# Design review: a minibinder for XisI

Target, the XisI protein from the Terrabacteria group: MEQIERYRQIIRQMIETYAAIRPSRGEIEIETIFDAGNDHYELIYSGWNGPYRIHGSVLHVDIRNGKVWIQHDGTEDGIAEELVDAGIPREHIVLAFKPPAIRPHTDFAVA

Starting binder, 79 residues: DEEKEFKEAKKLIRKVLKKELKKRKGSKLVIFGFPQPDEDGDYVFVVFAFLINKENPKDQESYIFIYKNGKLKELKNYV

A model of the two together, with the target as the first chain:
């Protein structure tokens, strides 16, 4: 319980850091979703850049069974090491954006 | 497939921005891609790339690229 609340705080703070990164062009809204009840944490871009549709997940992190699941990030290893540096053990981080067959070959948890 | 094409887009962006990333010591490259509707069956992405200082995230450079059919083009126009 105390550990999970600490993970929630770390994840929220990291996402807020990336939410502060603002595209200099376009009519793009930067939206955070912090659903602590179900432990879904997401950063979304939504809008337009001229004729181009900009809509989708920028970062998506869940907490499942006491571990942090990185469902999506822009750089595969970028936020995982940030989470380690913030105090989340490697064995509690799952690179969910990698196929399960590949995860045993990383320094992170399989599930 | 779409995932394979997006991996190629990221690879090209890393090559294009390699020199700029080296100039910005302590920074990392962050890439976000957004698929576009395409009637020709081609894979098209609008891709945001950021060079972000790890110690000071407000210290950043941003780029927008269009990836289509193995080719990358930077969008430099004002909006």
């Amino acid at each position: 319980m105390e550990q999970i609340e600490r993970y929630r705080q770390i994840i929220r703070q990291m996402i807020e850091t990336y939410a502060a990164i603002r595209p200099s062009r376009g009519e793009i809204e930067i939206e955070t979703i912090f659903d602590a009840g179900n432990d879904h944490y997401e950063l979304i871009y939504s809008g337009w850049n001229g004729p181009y549709r900009i809509h989708g997940s920028v970062l998506h992190v869940d907490i499942r069974n006491g571990k942090v699941w990185i469902q999506h990030d822009g750089t595969e290893d970028g936020i995982a090491e940030e989470l380690v540096d913030a105090g989340i053990p490697r064995e509690h981080i799952v690179l969910a954006f990698k196929p399960p067959a590949i995860r045993p070959h990383t320094d992170f948890a399989v599930a | 497939d779409e995932e394979k094409e997006f991996k190629e887009a990221k690879k090209l962006i890393r090559k294009v921005l390699k020199k700029e990333l080296k100039k910005r010591k302590g920074s990392k490259l962050v890439i976000f891609g957004f698929p576009q509707p395409d009637e020709d069956g081609d894979y098209v992405f609008v891709v945001f790339a950021f060079l972000i200082n790890k110690e000071n995230p407000k210290d950043q450079e941003s780029y927008i690229f269009i990836y289509k059919n193995g080719k990358l083009k930077e969008l430099k126009n004002y909006v």

The site combines a hydrophobic surface, including target Tyr18, Ile21, Pro23, Tyr45, Ile54 and Val58, with loops bearing target Arg25 and Tyr52. The binder covers it mainly with its first two strands. All structures and effects on binding here come from computation, not experiment.

Each round modifies the baseline, meaning the best design so far. Swaps are always in the binder.

## 1. Phe48→Gln, Phe50→Tyr, Gln60→Ile

On the second strand, Phe48 rests against target Pro23, Ile28 and Ile54, and Phe50 against target Ile21 and Pro23. Gln60 only grazes target Ala20, Ile21 and Arg22.

Predicted affinity is lower, and the baseline stands. The complex cannot be placed reliably, so new contacts are unknown. Polar groups may suit this hydrophobic patch poorly, but no swap is isolated.

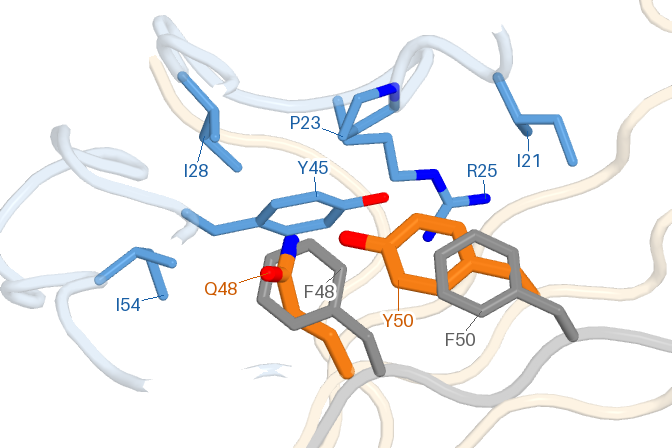
Phe48→Gln and Phe50→Tyr, with old side chains in gray, new ones in orange and target residues, including Ile21, Pro23 and Ile54, in blue. Only one of the repeated predictions is pictured each time, with dashes for its possible hydrogen bonds; some don't hold up in repeat predictions, and the text doesn't count them.

## 2. Gln60→Phe

Gln60, on the third strand, skims the target stretch from Ala20 to Arg22.

The swap is expected to enhance affinity and joins the baseline. Phe60 lies against target Ile21, and binder Lys10 gains a salt bridge to target Glu76, though a backbone hydrogen bond to target Arg25 disappears. The ring may help by covering hydrophobic surface in this pose.

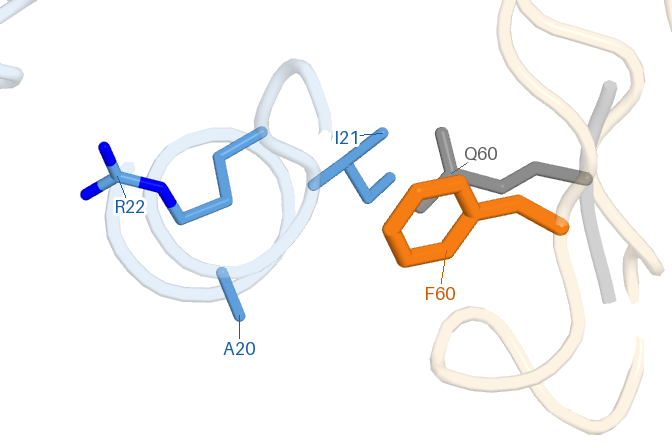
Gln60→Phe beside target Ala20, Ile21 and Arg22.

## 3. Gly26→Lys, Leu51→Ile

Neither Gly26, in a loop, nor Leu51, on the second strand, touches the target consistently.

The pair is predicted to be neutral and is not kept. Both replacements also stay clear of the target, which probably explains the result.

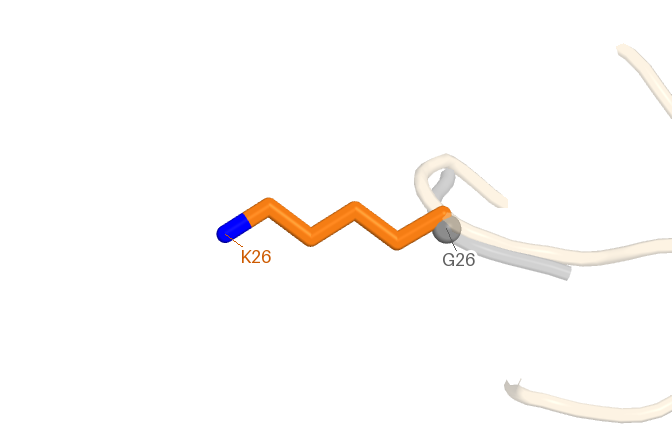
Gly26→Lys, with no target residue near enough to draw.

## 4. Phe32→Leu

Phe32, on the first strand, sits against target Tyr45, Val58, Gly74 and Thr75.

This is a better predicted binder and becomes the baseline. The pose shifts, and Leu32 meets target Tyr18, Val58 and Thr75. Binder Lys28 loses its polar contacts, but the helix engages differently: Glu3 pairs with target Lys98, Phe6 reaches target Gly74, and Lys10 trades its salt bridge to target Glu76 for a hydrogen bond to that residue's backbone. A smaller but still substantial hydrophobic side chain seems to let the binder seat better.

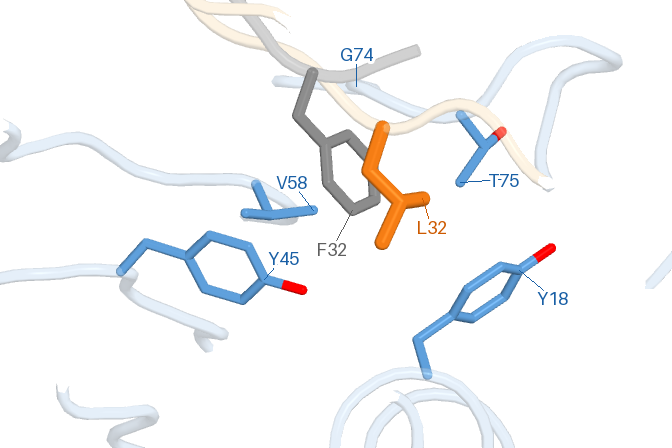
Phe32→Leu among target Tyr18, Tyr45, Val58, Gly74 and Thr75.

## 5. Arg14→Lys, Phe50→Ala, Asn77→Asp

Arg14, in the helix, forms a salt bridge with target Glu76. Phe50 covers target Ile21 and Pro23, and Asn77, in the tail, leans on target Arg25.

Together the swaps are predicted to be deleterious, so they are dropped. Lys14 keeps the salt bridge and Asp77 adds one to target Arg25. However, Ala50 hardly reaches target Ile21, and binder Phe34 and Ile64 leave target Ile54. Lost hydrophobic packing plausibly outweighs the added charge pair.

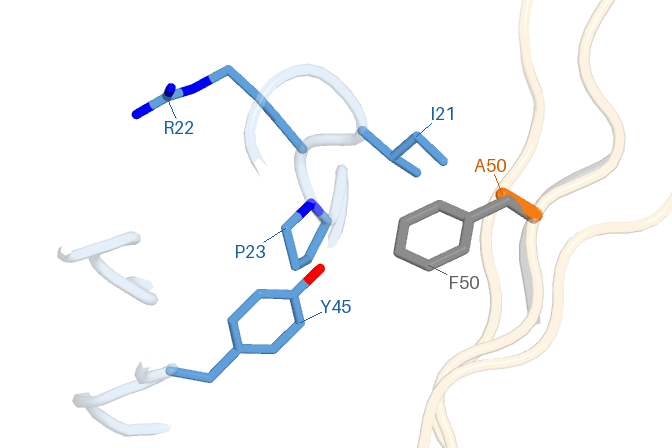
Phe50→Ala near target Ile21, Arg22, Pro23 and Tyr45.

## 6. Phe60→Lys, Tyr63→Trp

Both positions are on the third strand. Phe60 now contacts target Arg22 and Ser24, while Tyr63 lies against target Arg25.

Predicted affinity is higher, and both swaps carry forward. Lys60 only brushes target Arg22, which binder Phe50 now contacts, and Trp63 stays on target Arg25. The larger ring may offer arginine a better stacking surface, although the swaps cannot be separated. Position 60 apparently need not be aromatic.

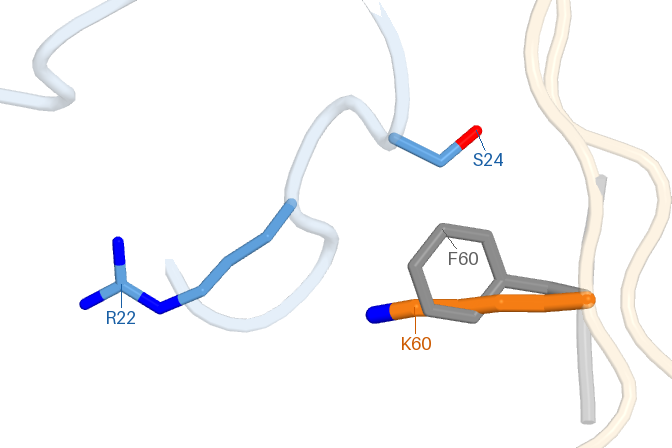
Phe60→Lys beside target Arg22 and Ser24.

## 7. Ser62→Asp

Ser62, on the third strand, hydrogen-bonds with target Ser24 and Arg25.

Predicted affinity is essentially unchanged, so serine stays. Asp62 bonds to the same residues and adds packing against target Pro23 and Ser24, but binder Glu61 loses its salt bridge to target Arg25. The gains and losses may cancel.

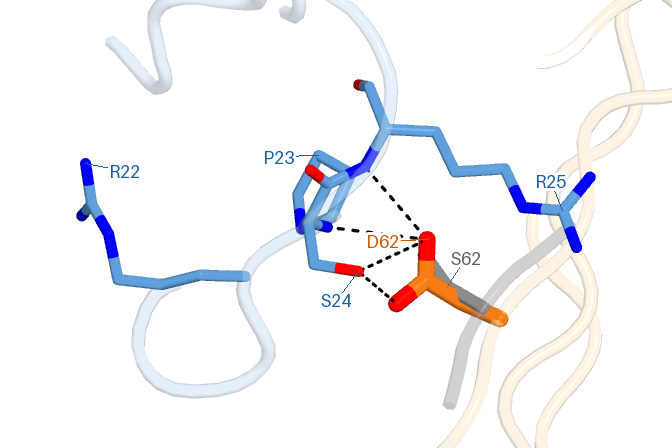
Ser62→Asp along the target loop from Arg22 to Arg25.

## 8. Phe6→Asp, Arg14→Tyr, Phe48→Met

Phe6 touches target Gly74, and Arg14 pairs with target Glu76. Phe48 spans target Pro23, Ile28, Tyr45 and Ile54.

The combination is expected to reduce affinity sharply and is discarded. The binder shifts: Asp6 has no lasting contact, Tyr14 touches target Glu76 without a salt bridge, and Met48 misses target Ile54. Binder Glu3 and Lys10 also lose their partners. Weaker anchoring of both helix and sheet is a likely cause, with each swap's share unknown.

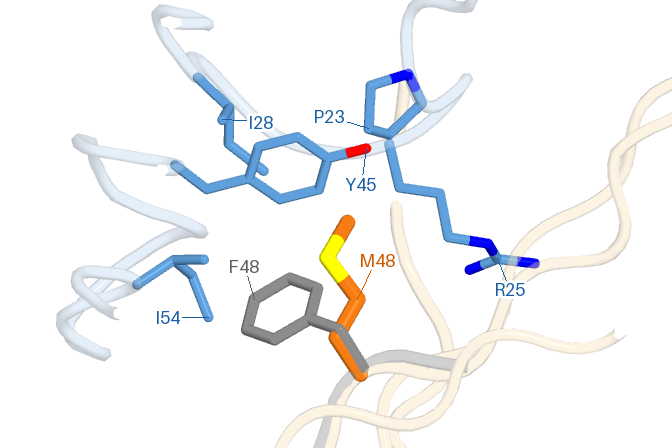
Phe48→Met near target Pro23, Ile28, Tyr45 and Ile54, with the old binder overlaid on the new pose.

## 9. Leu32→Ala, Glu61→Lys, Lys76→Glu

Leu32 nestles among target Tyr18, Val58 and Thr75. Glu61 pairs with target Arg25, and the backbone of binder Lys76 hydrogen-bonds to target Asn49.

The result is a far poorer predicted binder, and the baseline holds. In a shifted pose, Ala32 reaches only target Val58, the charge-reversed residues make no stable contact, and binder Gly33 loses its bond to target His72. Alanine may underfill the space, and Lys61 may repel target Arg25.

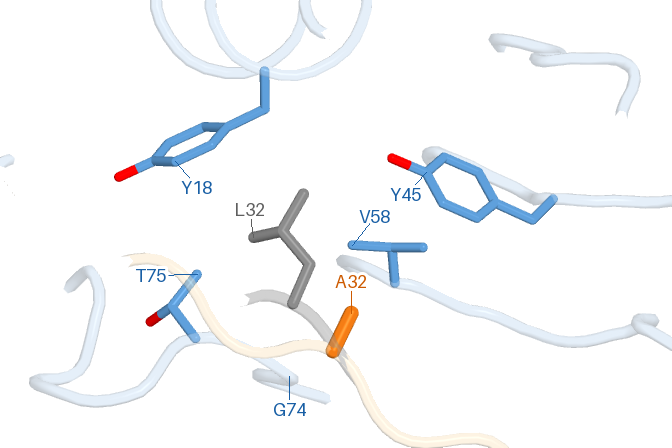
Leu32→Ala among target Tyr18, Val58 and Thr75.

## 10. Gly33→Gln, Gln36→Trp, Phe50→Leu

On the first strand, Gly33 makes backbone hydrogen bonds to target His72 and Gly74, and Gln36 bonds to the backbone of target Arg53 and His55. Phe50 covers target Ile21, Arg22, Pro23 and Tyr45.

Predicted affinity is much lower, and nothing is kept. Gln33 preserves the backbone bonds, but Trp36 trades hydrogen bonds for packing on target Arg53 and Ile54. Leu50 retains only target Ile21 and Pro23, and binder Val46 and Ile64 lose target Ile54. Any of the swaps could contribute, perhaps by loosening the sheet's fit.

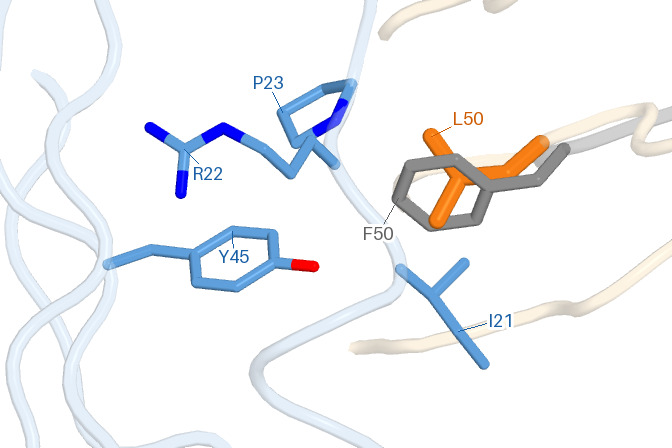
Phe50→Leu near target Ile21, Arg22, Pro23 and Tyr45.

## 11. Arg14→Lys

Arg14 supplies the helix's salt bridge to target Glu76.

Alone, this swap is predicted to be neutral, and arginine remains. Lysine forms the same bridge, so either cation appears adequate. That points to the other swaps as the source of the loss in round 5.

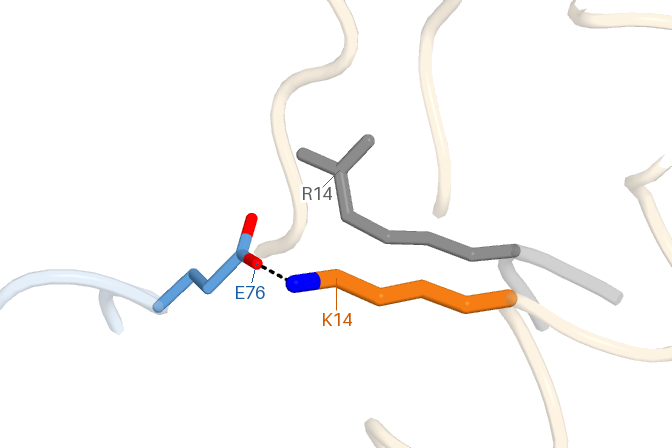
Arg14→Lys opposite target Glu76.

## 12. Phe34→Asp

Phe34, on the first strand, lies against target Tyr45 and the stretch from Ile54 to Val58.

The swap is predicted to be strongly deleterious and is rejected. Asp34 holds no consistent contact, the pose moves, and binder Glu3, Phe6 and Lys10 lose interactions. A short, charged side chain probably cannot replace the ring's packing, and burying it would cost favorable contacts with water.

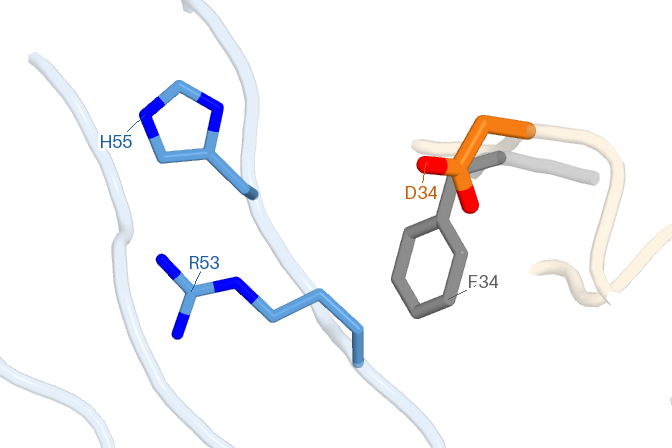
Phe34→Asp near target Arg53 and His55, with the old binder overlaid on the new pose.

## 13. Asp42→Glu, Ser62→Asp, Val79→Asn

Asp42, on the second strand, and Val79, at the C-terminus, have no regular target partner. Ser62 bonds to target Ser24 and Arg25.

These swaps are expected to enhance affinity, and all enter the baseline. Glu42 stays out of contact, while Asp62 behaves much as in round 7, again with the loss of binder Glu61's salt bridge. Asn79 lies against target Arg25 and hydrogen-bonds to the backbone of target Gly26. Since Asp62 alone made no predicted difference, this new attachment is the likeliest explanation, though it is not isolated.

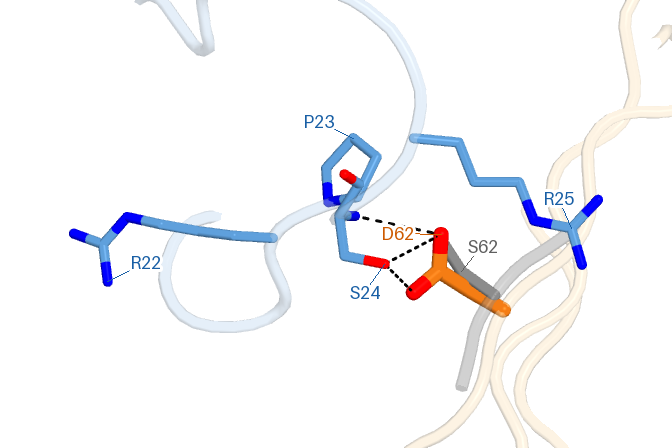
Ser62→Asp beside target Pro23, Ser24 and Arg25.

## 14. Gly33→Ala

The backbone of Gly33 ties the first strand to target His72 and Gly74.

Predicted affinity is far lower, so glycine stays. Ala33 loses these bonds, and binder Glu3, Phe6 and Lys10 lose contacts too. The methyl group may hinder the strand's close approach. Crowding is not a complete explanation, because the larger Gln33 kept the bonds in round 10, albeit in another much poorer predicted binder.

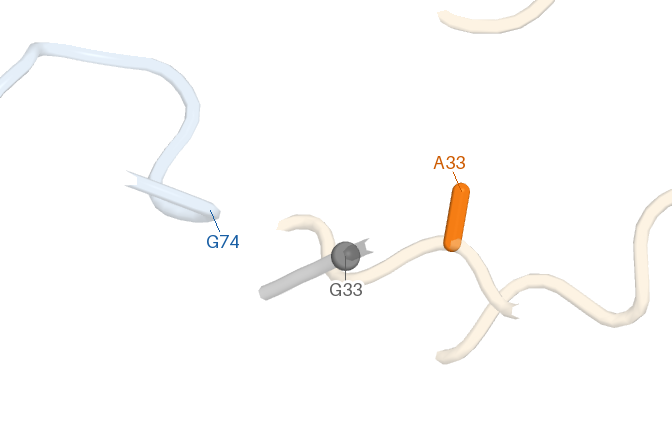
Gly33→Ala next to target Gly74.

## 15. Ile31→Leu, Gly33→Ala

Ile31, on the first strand, rests on target Glu76 and shares a backbone hydrogen bond with it. Gly33 bonds to target His72 and Gly74.

The pair is expected to reduce affinity greatly and is set aside. The pose shifts and both positions lose their backbone bonds, although Leu31 still touches target Glu76. Given round 14, Ala33 could account for the decline by itself.

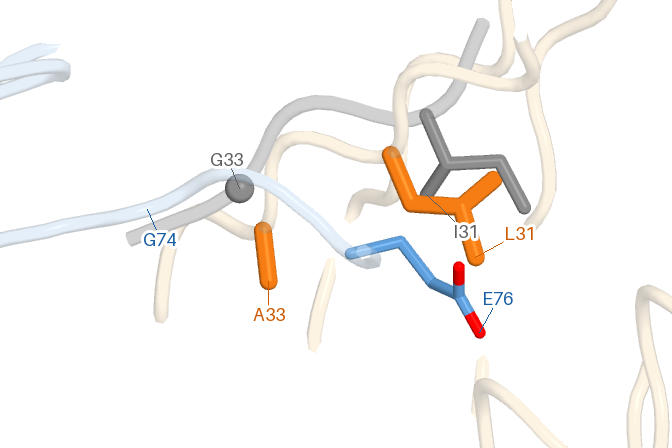
Ile31→Leu and Gly33→Ala beside target Gly74 and Glu76.

## 16. Arg14→Lys, Ile31→Leu

Both residues engage target Glu76, Arg14 by a salt bridge and Ile31 by packing and a backbone bond.

Predicted affinity is about the same, leaving the baseline in place. Lys14 has no persistent contact, and Leu31 keeps the packing without the bond. The contacts do not explain why these losses cost so little, but the outcome supports Ala33 as the problem in round 15.

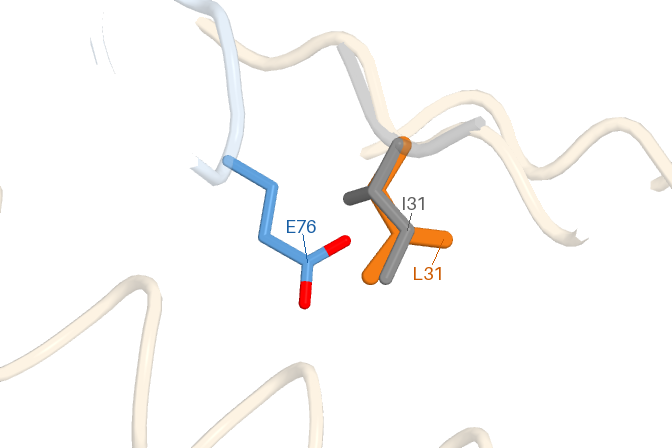
Ile31→Leu against target Glu76.

## 17. Val30→Leu, Ile31→Leu, Val44→Glu

Val30 touches target Ile21, and Ile31 holds target Glu76. Val44, on the second strand, just grazes target Tyr52.

This is a much poorer predicted binder and is not adopted. Leu30 turns to target Tyr18 and Thr75, while binder Leu32 loses target Tyr18 and binder Phe6 loses target Gly74 and Thr75. Leu31 keeps isoleucine's contacts, and Glu44 remains peripheral. Leu31 was tolerated in round 16, so crowding at position 30 or charge at position 44 is the more likely cause.

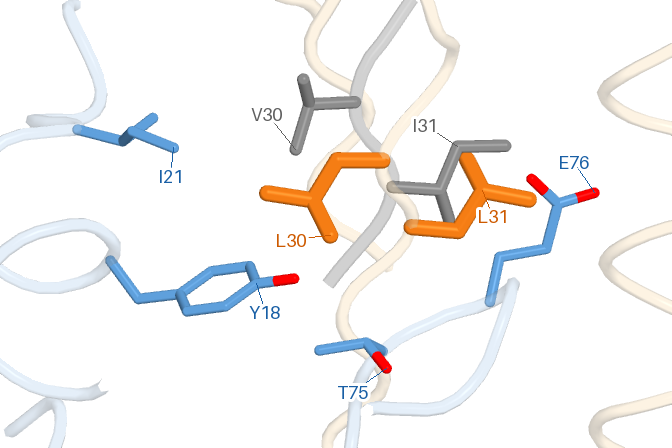
Val30→Leu and Ile31→Leu near target Tyr18, Ile21, Thr75 and Glu76.

## The resulting design

The best design comes from round 13: DEEKEFKEAKKLIRKVLKKELKKRKGSKLVILGFPQPDEDGEYVFVVFAFLINKENPKDKEDWIFIYKNGKLKELKNYN

It differs from the start by Phe32→Leu, Asp42→Glu, Gln60→Lys, Ser62→Asp, Tyr63→Trp and Val79→Asn. Its predicted affinity is far higher, and its interface is modelled with confidence.

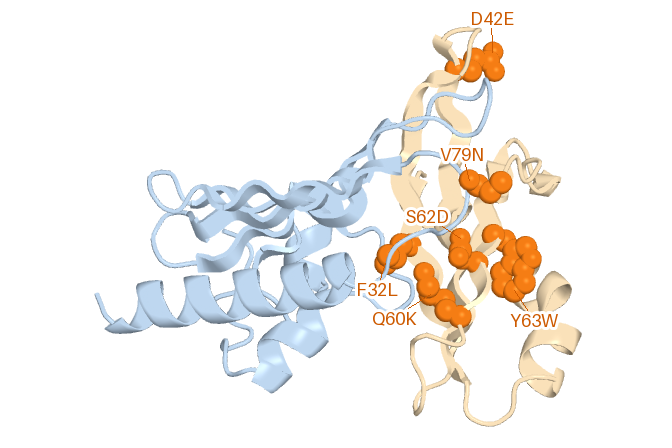
The final complex, with the target in pale blue, the binder in pale orange and side chains that differ from the start as orange spheres.

## What XisI wants from a binder

The predictions favor a closely fitted hydrophobic sheet. Single swaps give the clearest support for binder Leu32 against target Tyr18, Val58 and Thr75, Gly33 bonding to target His72 and Gly74, and Phe34 over target Tyr45 and Ile54 through Val58. Combined swaps suggest keeping binder Phe48 and Phe50 over the patch around target Pro23, Val30 against target Ile21, and Gln36 for its bonds to the target backbone.

At the edges, the favored designs place binder Phe6 on target Gly74 and Thr75, with Trp63 and Asn79 against target Arg25. There is latitude in binder positions 14 (arginine or lysine), 31 (isoleucine or leucine) and 62 (serine or aspartate).

The predictions argue most directly against aspartate at binder position 34 and alanine at 33. Less directly, they discourage shrinking Leu32, replacing the aromatics at 48 and 50, or giving up hydrophobic packing for a peripheral salt bridge.